Target, a DUF3293 domain-containing protein from an unclassified Massilia: MDTAIPPETVAAYLAADFIVDADPSFVMHIGQRCDAIAALGASCCAFITACNPLGEPADAAINEQRQAAFAQTLTERGLTYRTGAGCDPKEEWPCEPSFLILDLPLAEAKTMGQTLKQNAIVWCGADLVPQLILLR

Starting binder, a 113-residue nanobody: DVQLVESGGGLVQPGGSLRLSCAASESISSGDPMAWYRQGPGEQRELVAVILGGGSTYYADSVKGRFTISRDNAKNMVYLLMSNLRPEDTAVYYCNRGGYGPWGQGTQVTVSS

Predicted starting complex, target first:
Amino acid sequence: MDTAIPPETVAAYLAADFIVDADPSFVMHIGQRCDAIAALGASCCAFITACNPLGEPADAAINEQRQAAFAQTLTERGLTYRTGAGCDPKEEWPCEPSFLILDLPLAEAKTMGQTLKQNAIVWCGADLVPQLILLR
Amino acid sequence: DVQLVESGGGLVQPGGSLRLSCAASESISSGDPMAWYRQGPGEQRELVAVILGGGSTYYADSVKGRFTISRDNAKNMVYLLMSNLRPEDTAVYYCNRGGYGPWGQGTQVTVSS
Repeated sequence: MDTAIPPETVAAYLAADFIVDADPSFVMHIGQRCDAIAALGASCCAFITACNPLGEPADAAINEQRQAAFAQTLTERGLTYRTGAGCDPKEEWPCEPSFLILDLPLAEAKTMGQTLKQNAIVWCGADLVPQLILLR
Repeated sequence: DVQLVESGGGLVQPGGSLRLSCAASESISSGDPMAWYRQGPGEQRELVAVILGGGSTYYADSVKGRFTISRDNAKNMVYLLMSNLRPEDTAVYYCNRGGYGPWGQGTQVTVSS
């Protein structure tokens, strides 16, 4: 299936560490079962950022404003979320502040990521295996 | 306009410890991840440790169990406590808002037998 996302960008997403602010904290990796997710008590979850729409680097201050607005939206919708970050310790691309959103069904997660003009999101269902979902 | 100034580097023997400090010139959002990176001779800069606003931490495998990142949001400070240092840890260490430049001058850590 073709995508408008550059192949090196998709590869970077697949290799990234998706860090979750929990007690204890944990890291998700695409395609690897993450048992720590089960402790959150959710039926599914989505890892989504408002930073760097279309993968185009923006000012930290602009991304901070985007993340703050996104958090407000989550709160207004009554969604439970945890802070997180997508990082690549072997690449030179920046860590992106993100949210792990609990109990967000895949269809709604895709819509949310599309509204935020994101290339991709991470979604995890009952199998506890995070999946990369391309939105373009 | 936020400036990040790294300090605390130096020469240390293998097995030794150092504490690096990162001072921000202005308040940093508690929501921003803060990170330490390092760049060894002839190498690309690599992520060492990340701390999220809620206090959760992440470490590269090469430093896990030996390094501790912390932050004091009230003082606009980020720290890296490095223990059991090895020659491979020799590098210039940089503090950054998760890799969103600009990069400071960093602080040199040299681990030499």

The site under study spans target strands (including Ile19, Val27, Thr83 to Ala85 and Pro97), a helix (Ala60 to Glu64) and loops (including Asp21, Ser25, Pro57 to Asp59 and Glu91 to Cys95). Numbering is sequential along each chain and follows no antibody scheme.

All structures and effects here come from computed models of the complex, and none is measured. Each mutant carries one or more swaps in the binder and is compared with the incumbent, the best design so far. The first incumbent is the starting nanobody, which has no reliable placement on the target.

## Mutant 1

With Leu52Phe and Tyr58Leu in CDR2 and Tyr100Leu in CDR3, the binder is predicted to underperform the incumbent. One aromatic ring is added and two are removed. Neither design docks convincingly, so contacts cannot explain the loss.

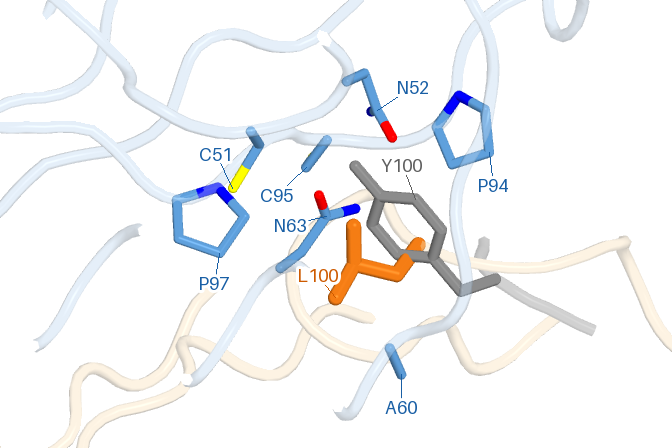
Tyr100Leu near target Asn63, Pro94 and Pro97, with the old side chain gray, the new one orange and target residues blue. Throughout, dashed lines are the polar contacts of just the one model drawn; a bond that most other predictions lack is treated as absent in the text.

## Mutant 2

Following Val50His in CDR2, predicted affinity decreases relative to the incumbent. A small branched hydrophobe becomes a larger polar ring, and the binder's position remains uncertain.

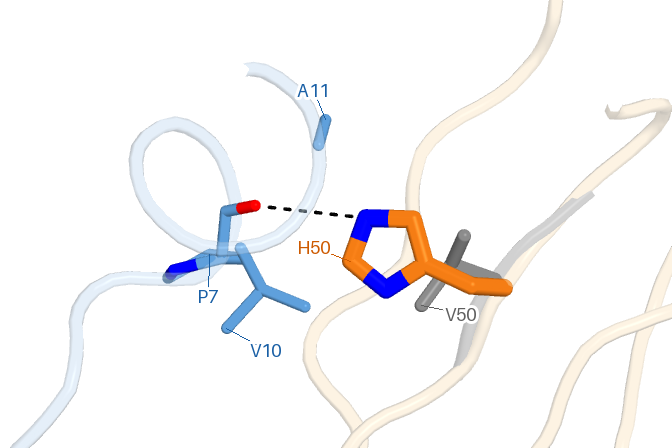
Val50His with target Pro7, Val10 and Ala11.

## Mutant 3

Gly54Asn in CDR2 pushes modelled binding downward. Asparagine adds an amide and restricts the backbone more than glycine does, but no trustworthy complex shows whether either matters.

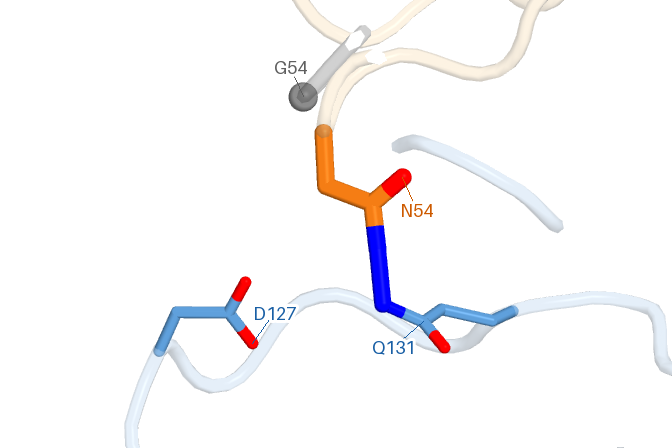
Gly54Asn with target Asp127 and Gln131.

## Mutant 4

Summary for Ser56Gly in CDR2 with Gly98Arg in CDR3: a predicted setback. One loop loses a hydroxyl and the other gains a long, positive side chain. The binder still does not settle on a site.

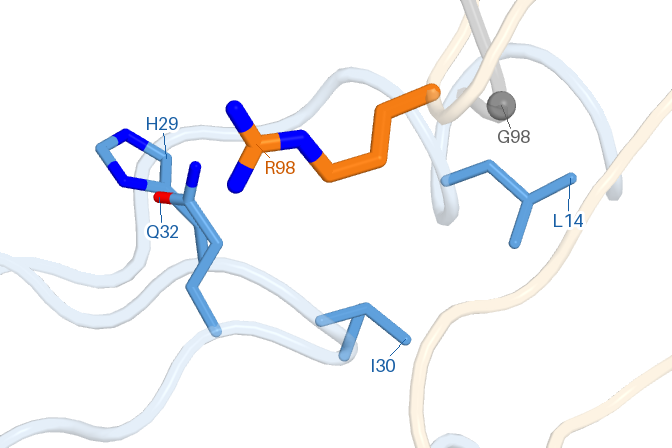
Gly98Arg with target Leu14, His29, Ile30 and Gln32.

## Mutant 5

Val50Leu in CDR2 seems to diminish predicted affinity. This swap keeps the position hydrophobic yet, like histidine, fares worse than valine. Size could be the reason, though the docking is too uncertain to tell.

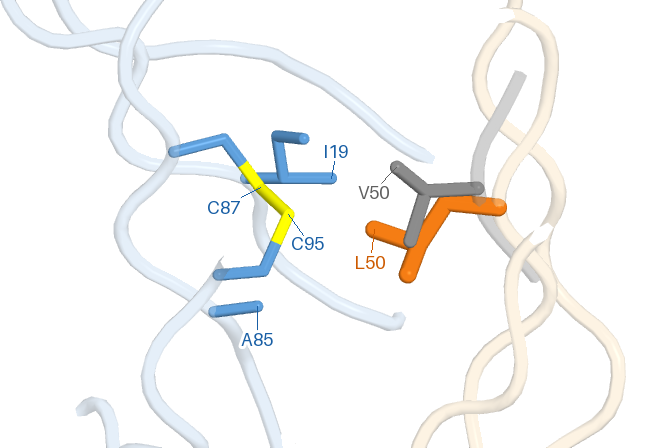
Val50Leu with target Ile19, Ala85, Cys87 and Cys95.

## Mutant 6

For modelled binding, Gly54Gln in CDR2 with Gly98Lys and Tyr100Arg in CDR3 is harmful. Two more positive charges might seem to suit an acidic target, but they bring no definite pose. The starting design remains the incumbent.

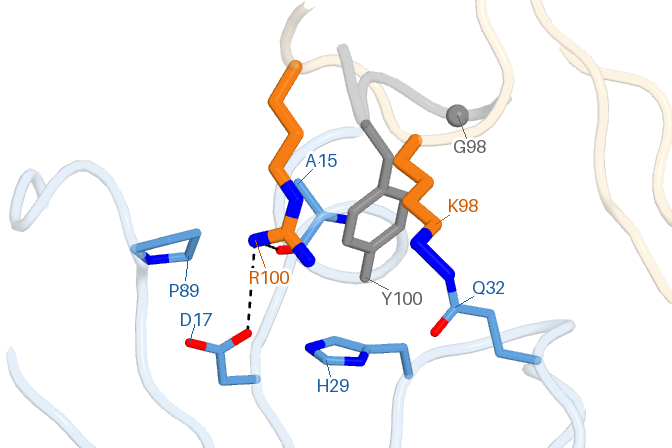
Tyr100Arg and Gly98Lys with target Asp17, His29, Gln32 and Pro89.

## Mutant 7

With Gly99Ala in CDR3, the binder is predicted to outperform the incumbent by a wide margin. A well-defined complex now appears. Binder Ala99 rests against target Cys51 and Glu96, while its backbone hydrogen-bonds to target Asn63 and to the main chain of target Cys95.

Glycine could make the same backbone bonds, so the methyl group probably helps by adding a little packing and narrowing the shapes this glycine-rich loop can take. This mutant becomes the incumbent.

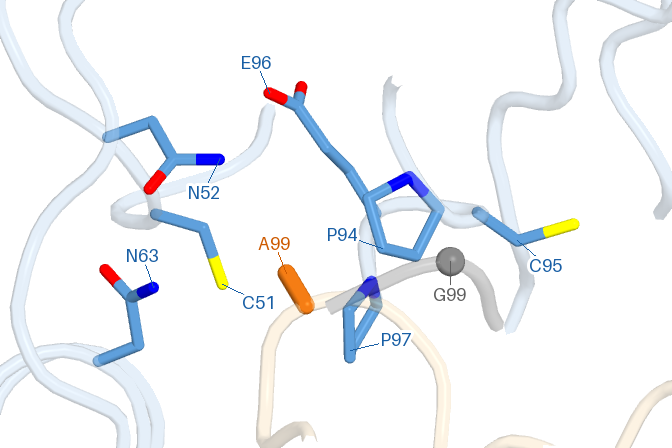
Gly99Ala with target Cys51, Asn63, Cys95 and Glu96.

## Mutant 8

Following Pro33Gly in CDR1 and Tyr58Leu in CDR2, predicted affinity drops sharply and the defined pose is lost. In the incumbent, binder Pro33 lies against target Pro97. Binder Tyr58 covers target Asp17, Ile19 and Val27 and hydrogen-bonds to Asp17.

Glycine has no side chain to pack and loosens the loop, while leucine lacks both the flat ring and the hydroxyl of tyrosine. Either change could account for the loss.

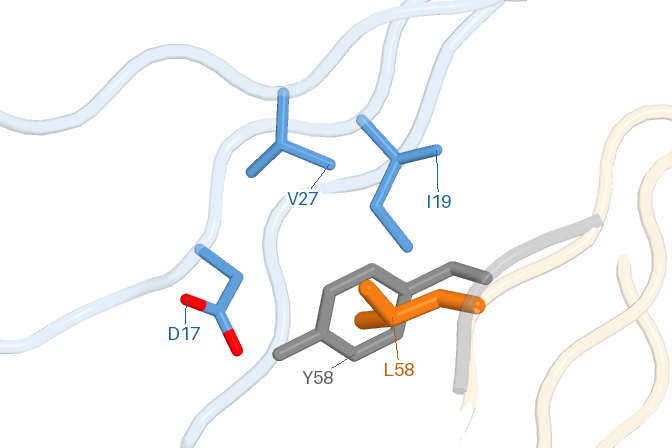
Tyr58Leu with target Asp17, Ile19 and Val27.

## Mutant 9

Leu52Asp with Tyr58Trp, both in CDR2, pushes modelled binding far downward. Again the model cannot place the binder with confidence. Binder Leu52 packs against target Asp21 and Gly84, so an aspartate here would plausibly put two negative charges side by side. Tryptophan keeps position 58 aromatic but is bulkier and has no hydroxyl for target Asp17. The two effects cannot be separated.

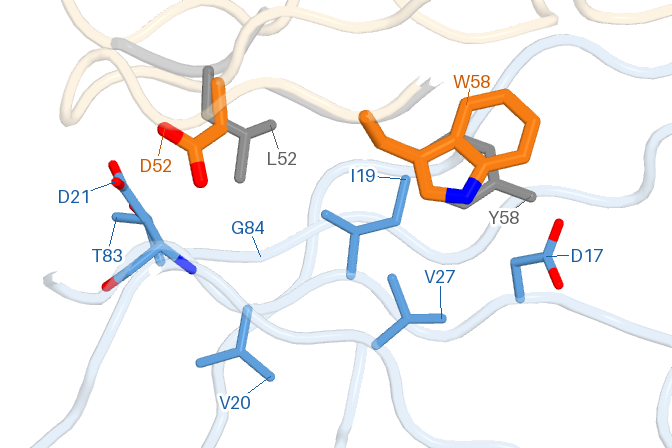
Tyr58Trp and Leu52Asp with target Asp17, Ile19, Asp21, Val27 and Gly84.

## Mutant 10

Summary for Ser56Thr in CDR2: a predicted improvement. Binder Ser56 touches and hydrogen-bonds to target Asp21. Threonine keeps both interactions and also reaches target Ser25. The likely benefit is that it fills a little more space without giving up the hydroxyl that suits the carboxylate. The swap is carried forward.

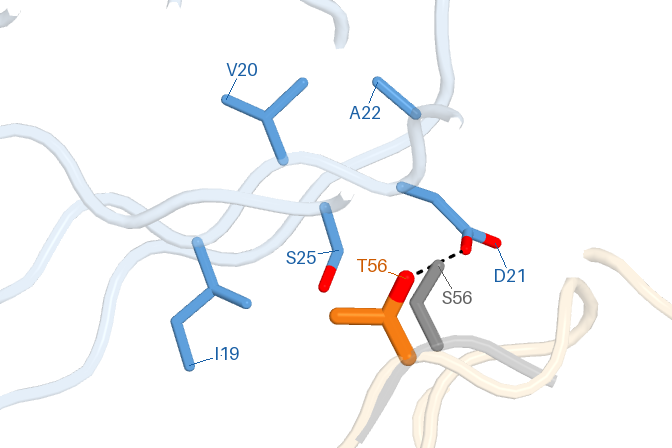
Ser56Thr with target Asp21, Ala22 and Ser25.

## Mutant 11

Pro33Val in CDR1 with Leu52Phe in CDR2 seems to enhance predicted affinity. Binder Val33 retains proline's contact with target Pro97 and adds Ala85. Binder Leu52, in this incumbent, meets target Ile19, Asp21 and Gly84, and phenylalanine extends that footprint to Thr83 and Ala85.

A broad ring plausibly suits this stretch of strand, where glycine and alanine leave room to lie close. Both swaps add packing, so neither takes sole credit, and both join the incumbent. Phe52 also appears in mutant 1, but with different partners and without Ala99.

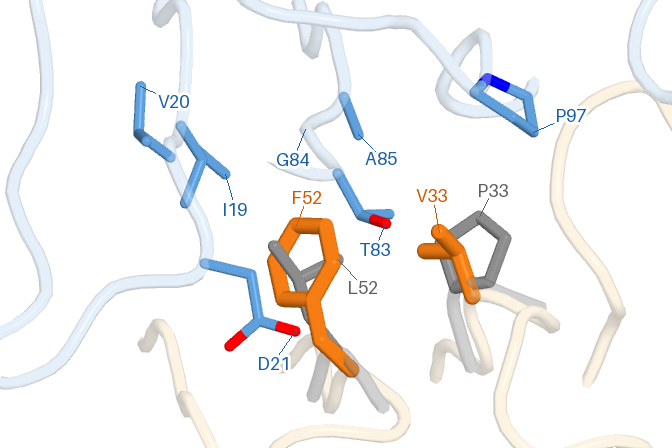
Leu52Phe and Pro33Val with target Ile19, Thr83, Gly84, Ala85 and Pro97.

## Mutant 12

For modelled binding, Ser30Asp and Gly31Leu in CDR1 with Tyr100Asn in CDR3 are very harmful. Binder Tyr100 packs against target Asn63, Glu64, Gln67 and Pro97, whereas asparagine meets only Pro57. Binder Leu31 reaches target Ala68 and Phe99, where glycine only grazes Thr83. Position 30 has no lasting contact before or after.

The interface also rearranges. Binder Ser29 gains a hydrogen bond to target Glu64, but binder Tyr37, Arg45 and Gly54 lose their links to target Trp93, Glu92 and Asp21, respectively. The new contacts apparently fail to repay these losses.

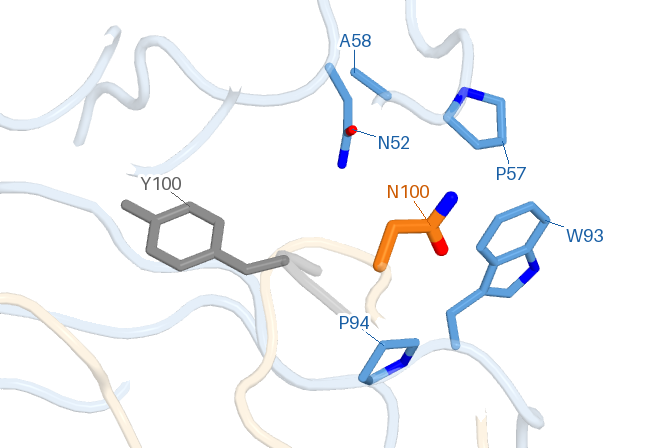
Tyr100Asn with target Asn52, Pro57, Ala58, Trp93 and Pro94.

## Mutant 13

With Tyr100Asn and Gly101Ser in CDR3, the binder is predicted to underperform the incumbent. Binder Asn100 again gives up the tyrosine's broad packing, this time touching target Pro57 and hydrogen-bonding to the backbone of Ala58. Binder Ser101 adds little, brushing target Pro94 as well as the Ala60 that glycine already skims.

Binder Tyr37 trades its bond to target Trp93 for packing on Cys95, binder Val33 leaves target Pro97, and binder Arg45 leaves target Glu92. Lost packing may outweigh the gains here.

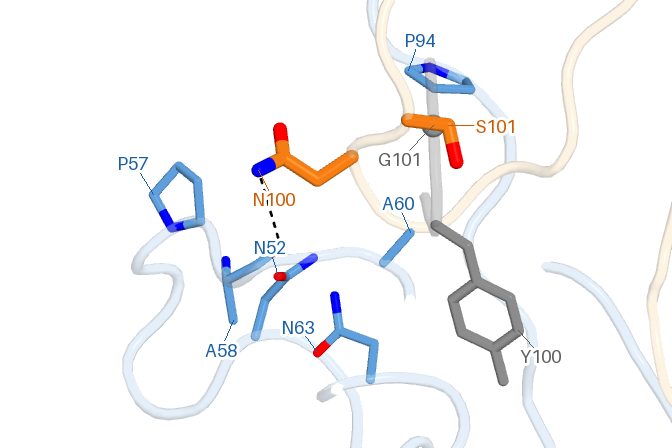
Tyr100Asn and Gly101Ser with target Pro57, Ala58, Ala60 and Pro94.

## Mutant 14

Following Gly31Leu in CDR1, Gly54Ser in CDR2 and Tyr100Asn in CDR3, predicted affinity increases. Binder Leu31 packs against target Glu64, replacing glycine's faint contact with Thr83. Binder Ser54 hydrogen-bonds to target Asp21, which glycine reaches through its backbone. Binder Asn100 exchanges the tyrosine's packing for a bond to the backbone of target Ala58.

Nearby, binder Ser30 gains a hydrogen bond to target Glu64, while binder Asp32 escapes that like charge and settles against target Thr83. Binder Phe52 adds target Val20. The links from binder Tyr37 to target Trp93 and from binder Arg45 to target Glu92 are lost again.

Mutant 12 shares Leu31 and Asn100, so the contrast comes down to serines at 30 and 54 instead of aspartate and glycine. Hydroxyls facing the two target acids are a plausible explanation, though neither is tested alone. All three swaps enter the incumbent.

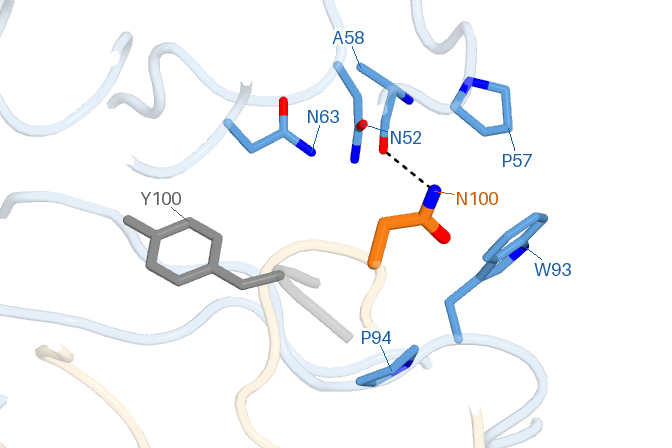
Tyr100Asn with target Asn52, Pro57, Ala58 and Asn63.

## Mutant 15

Phe52Pro and Ser54Gly in CDR2 with Arg97Leu in CDR3 push modelled binding steeply downward. No dependable pose remains. Proline removes the ring that spans target Ile19 to Asp21 and Thr83 to Ala85, and may distort the loop. Glycine removes a hydroxyl beside target Asp21. Leucine cannot replace binder Arg97, which packs on target Ala60 and forms a salt bridge with Glu64. Earlier incumbents dock with Gly54, so the other two swaps are the likelier causes.

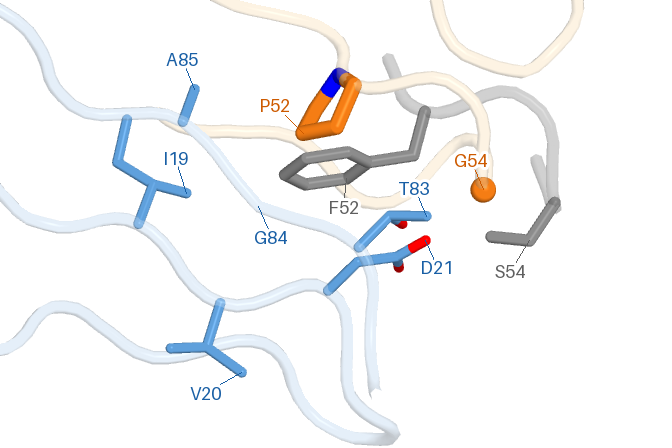
Phe52Pro and Ser54Gly with target Ile19, Val20, Asp21, Thr83, Gly84 and Ala85.

## The final design

Mutant 14 is the best overall, with a confidently modelled interface and far better predicted binding than the start. It carries Gly31Leu, Pro33Val, Leu52Phe, Gly54Ser, Ser56Thr, Gly99Ala and Tyr100Asn.

Final sequence: DVQLVESGGGLVQPGGSLRLSCAASESISSLDVMAWYRQGPGEQRELVAVIFGSGTTYYADSVKGRFTISRDNAKNMVYLLMSNLRPEDTAVYYCNRGANGPWGQGTQVTVSS

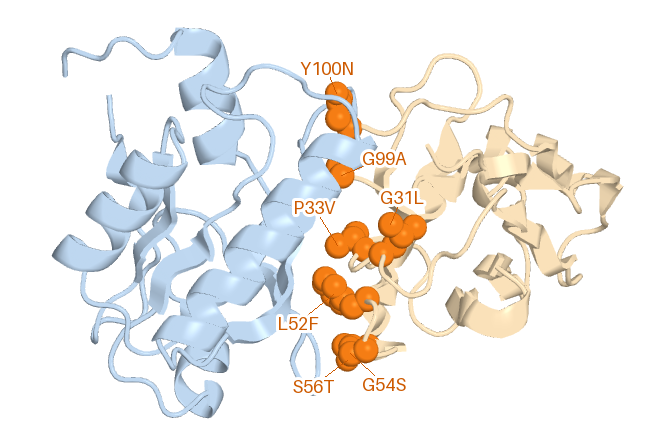
The final complex, with the target pale blue, the binder pale orange and side chains that differ from the start as orange spheres.

## What the target wants

The predictions favor alanine over glycine at binder position 99, where the backbone bonds to target Asn63 and Cys95. They favor nonpolar cover for the target's strands: binder Phe52 across Ile19 and Thr83 to Ala85, Val33 on Ala85 and Pro97, and Tyr58 on Ile19 and Val27. Framework Tyr37, Leu47 and Trp103, never varied, pack around target Cys87, Pro94 and Cys95.

At the target's acids, the predictions favor hydrogen-bond donors or positive charge. Binder Ser54 and Thr56 meet target Asp21, while binder Ser30 and Arg97 meet target Glu64, with Leu31 packed alongside. Binder Asn100 succeeds in only one combination, so it is no general replacement for tyrosine.

The models argue against aspartate at binder 30 or 52, proline at 52, glycine at 33, and replacing Tyr58 or Arg97, although each is seen only alongside other swaps. Larger residues at 50, amides at 54 and positive charges at 98 also fare poorly, but are tried only before the binder has a defined pose.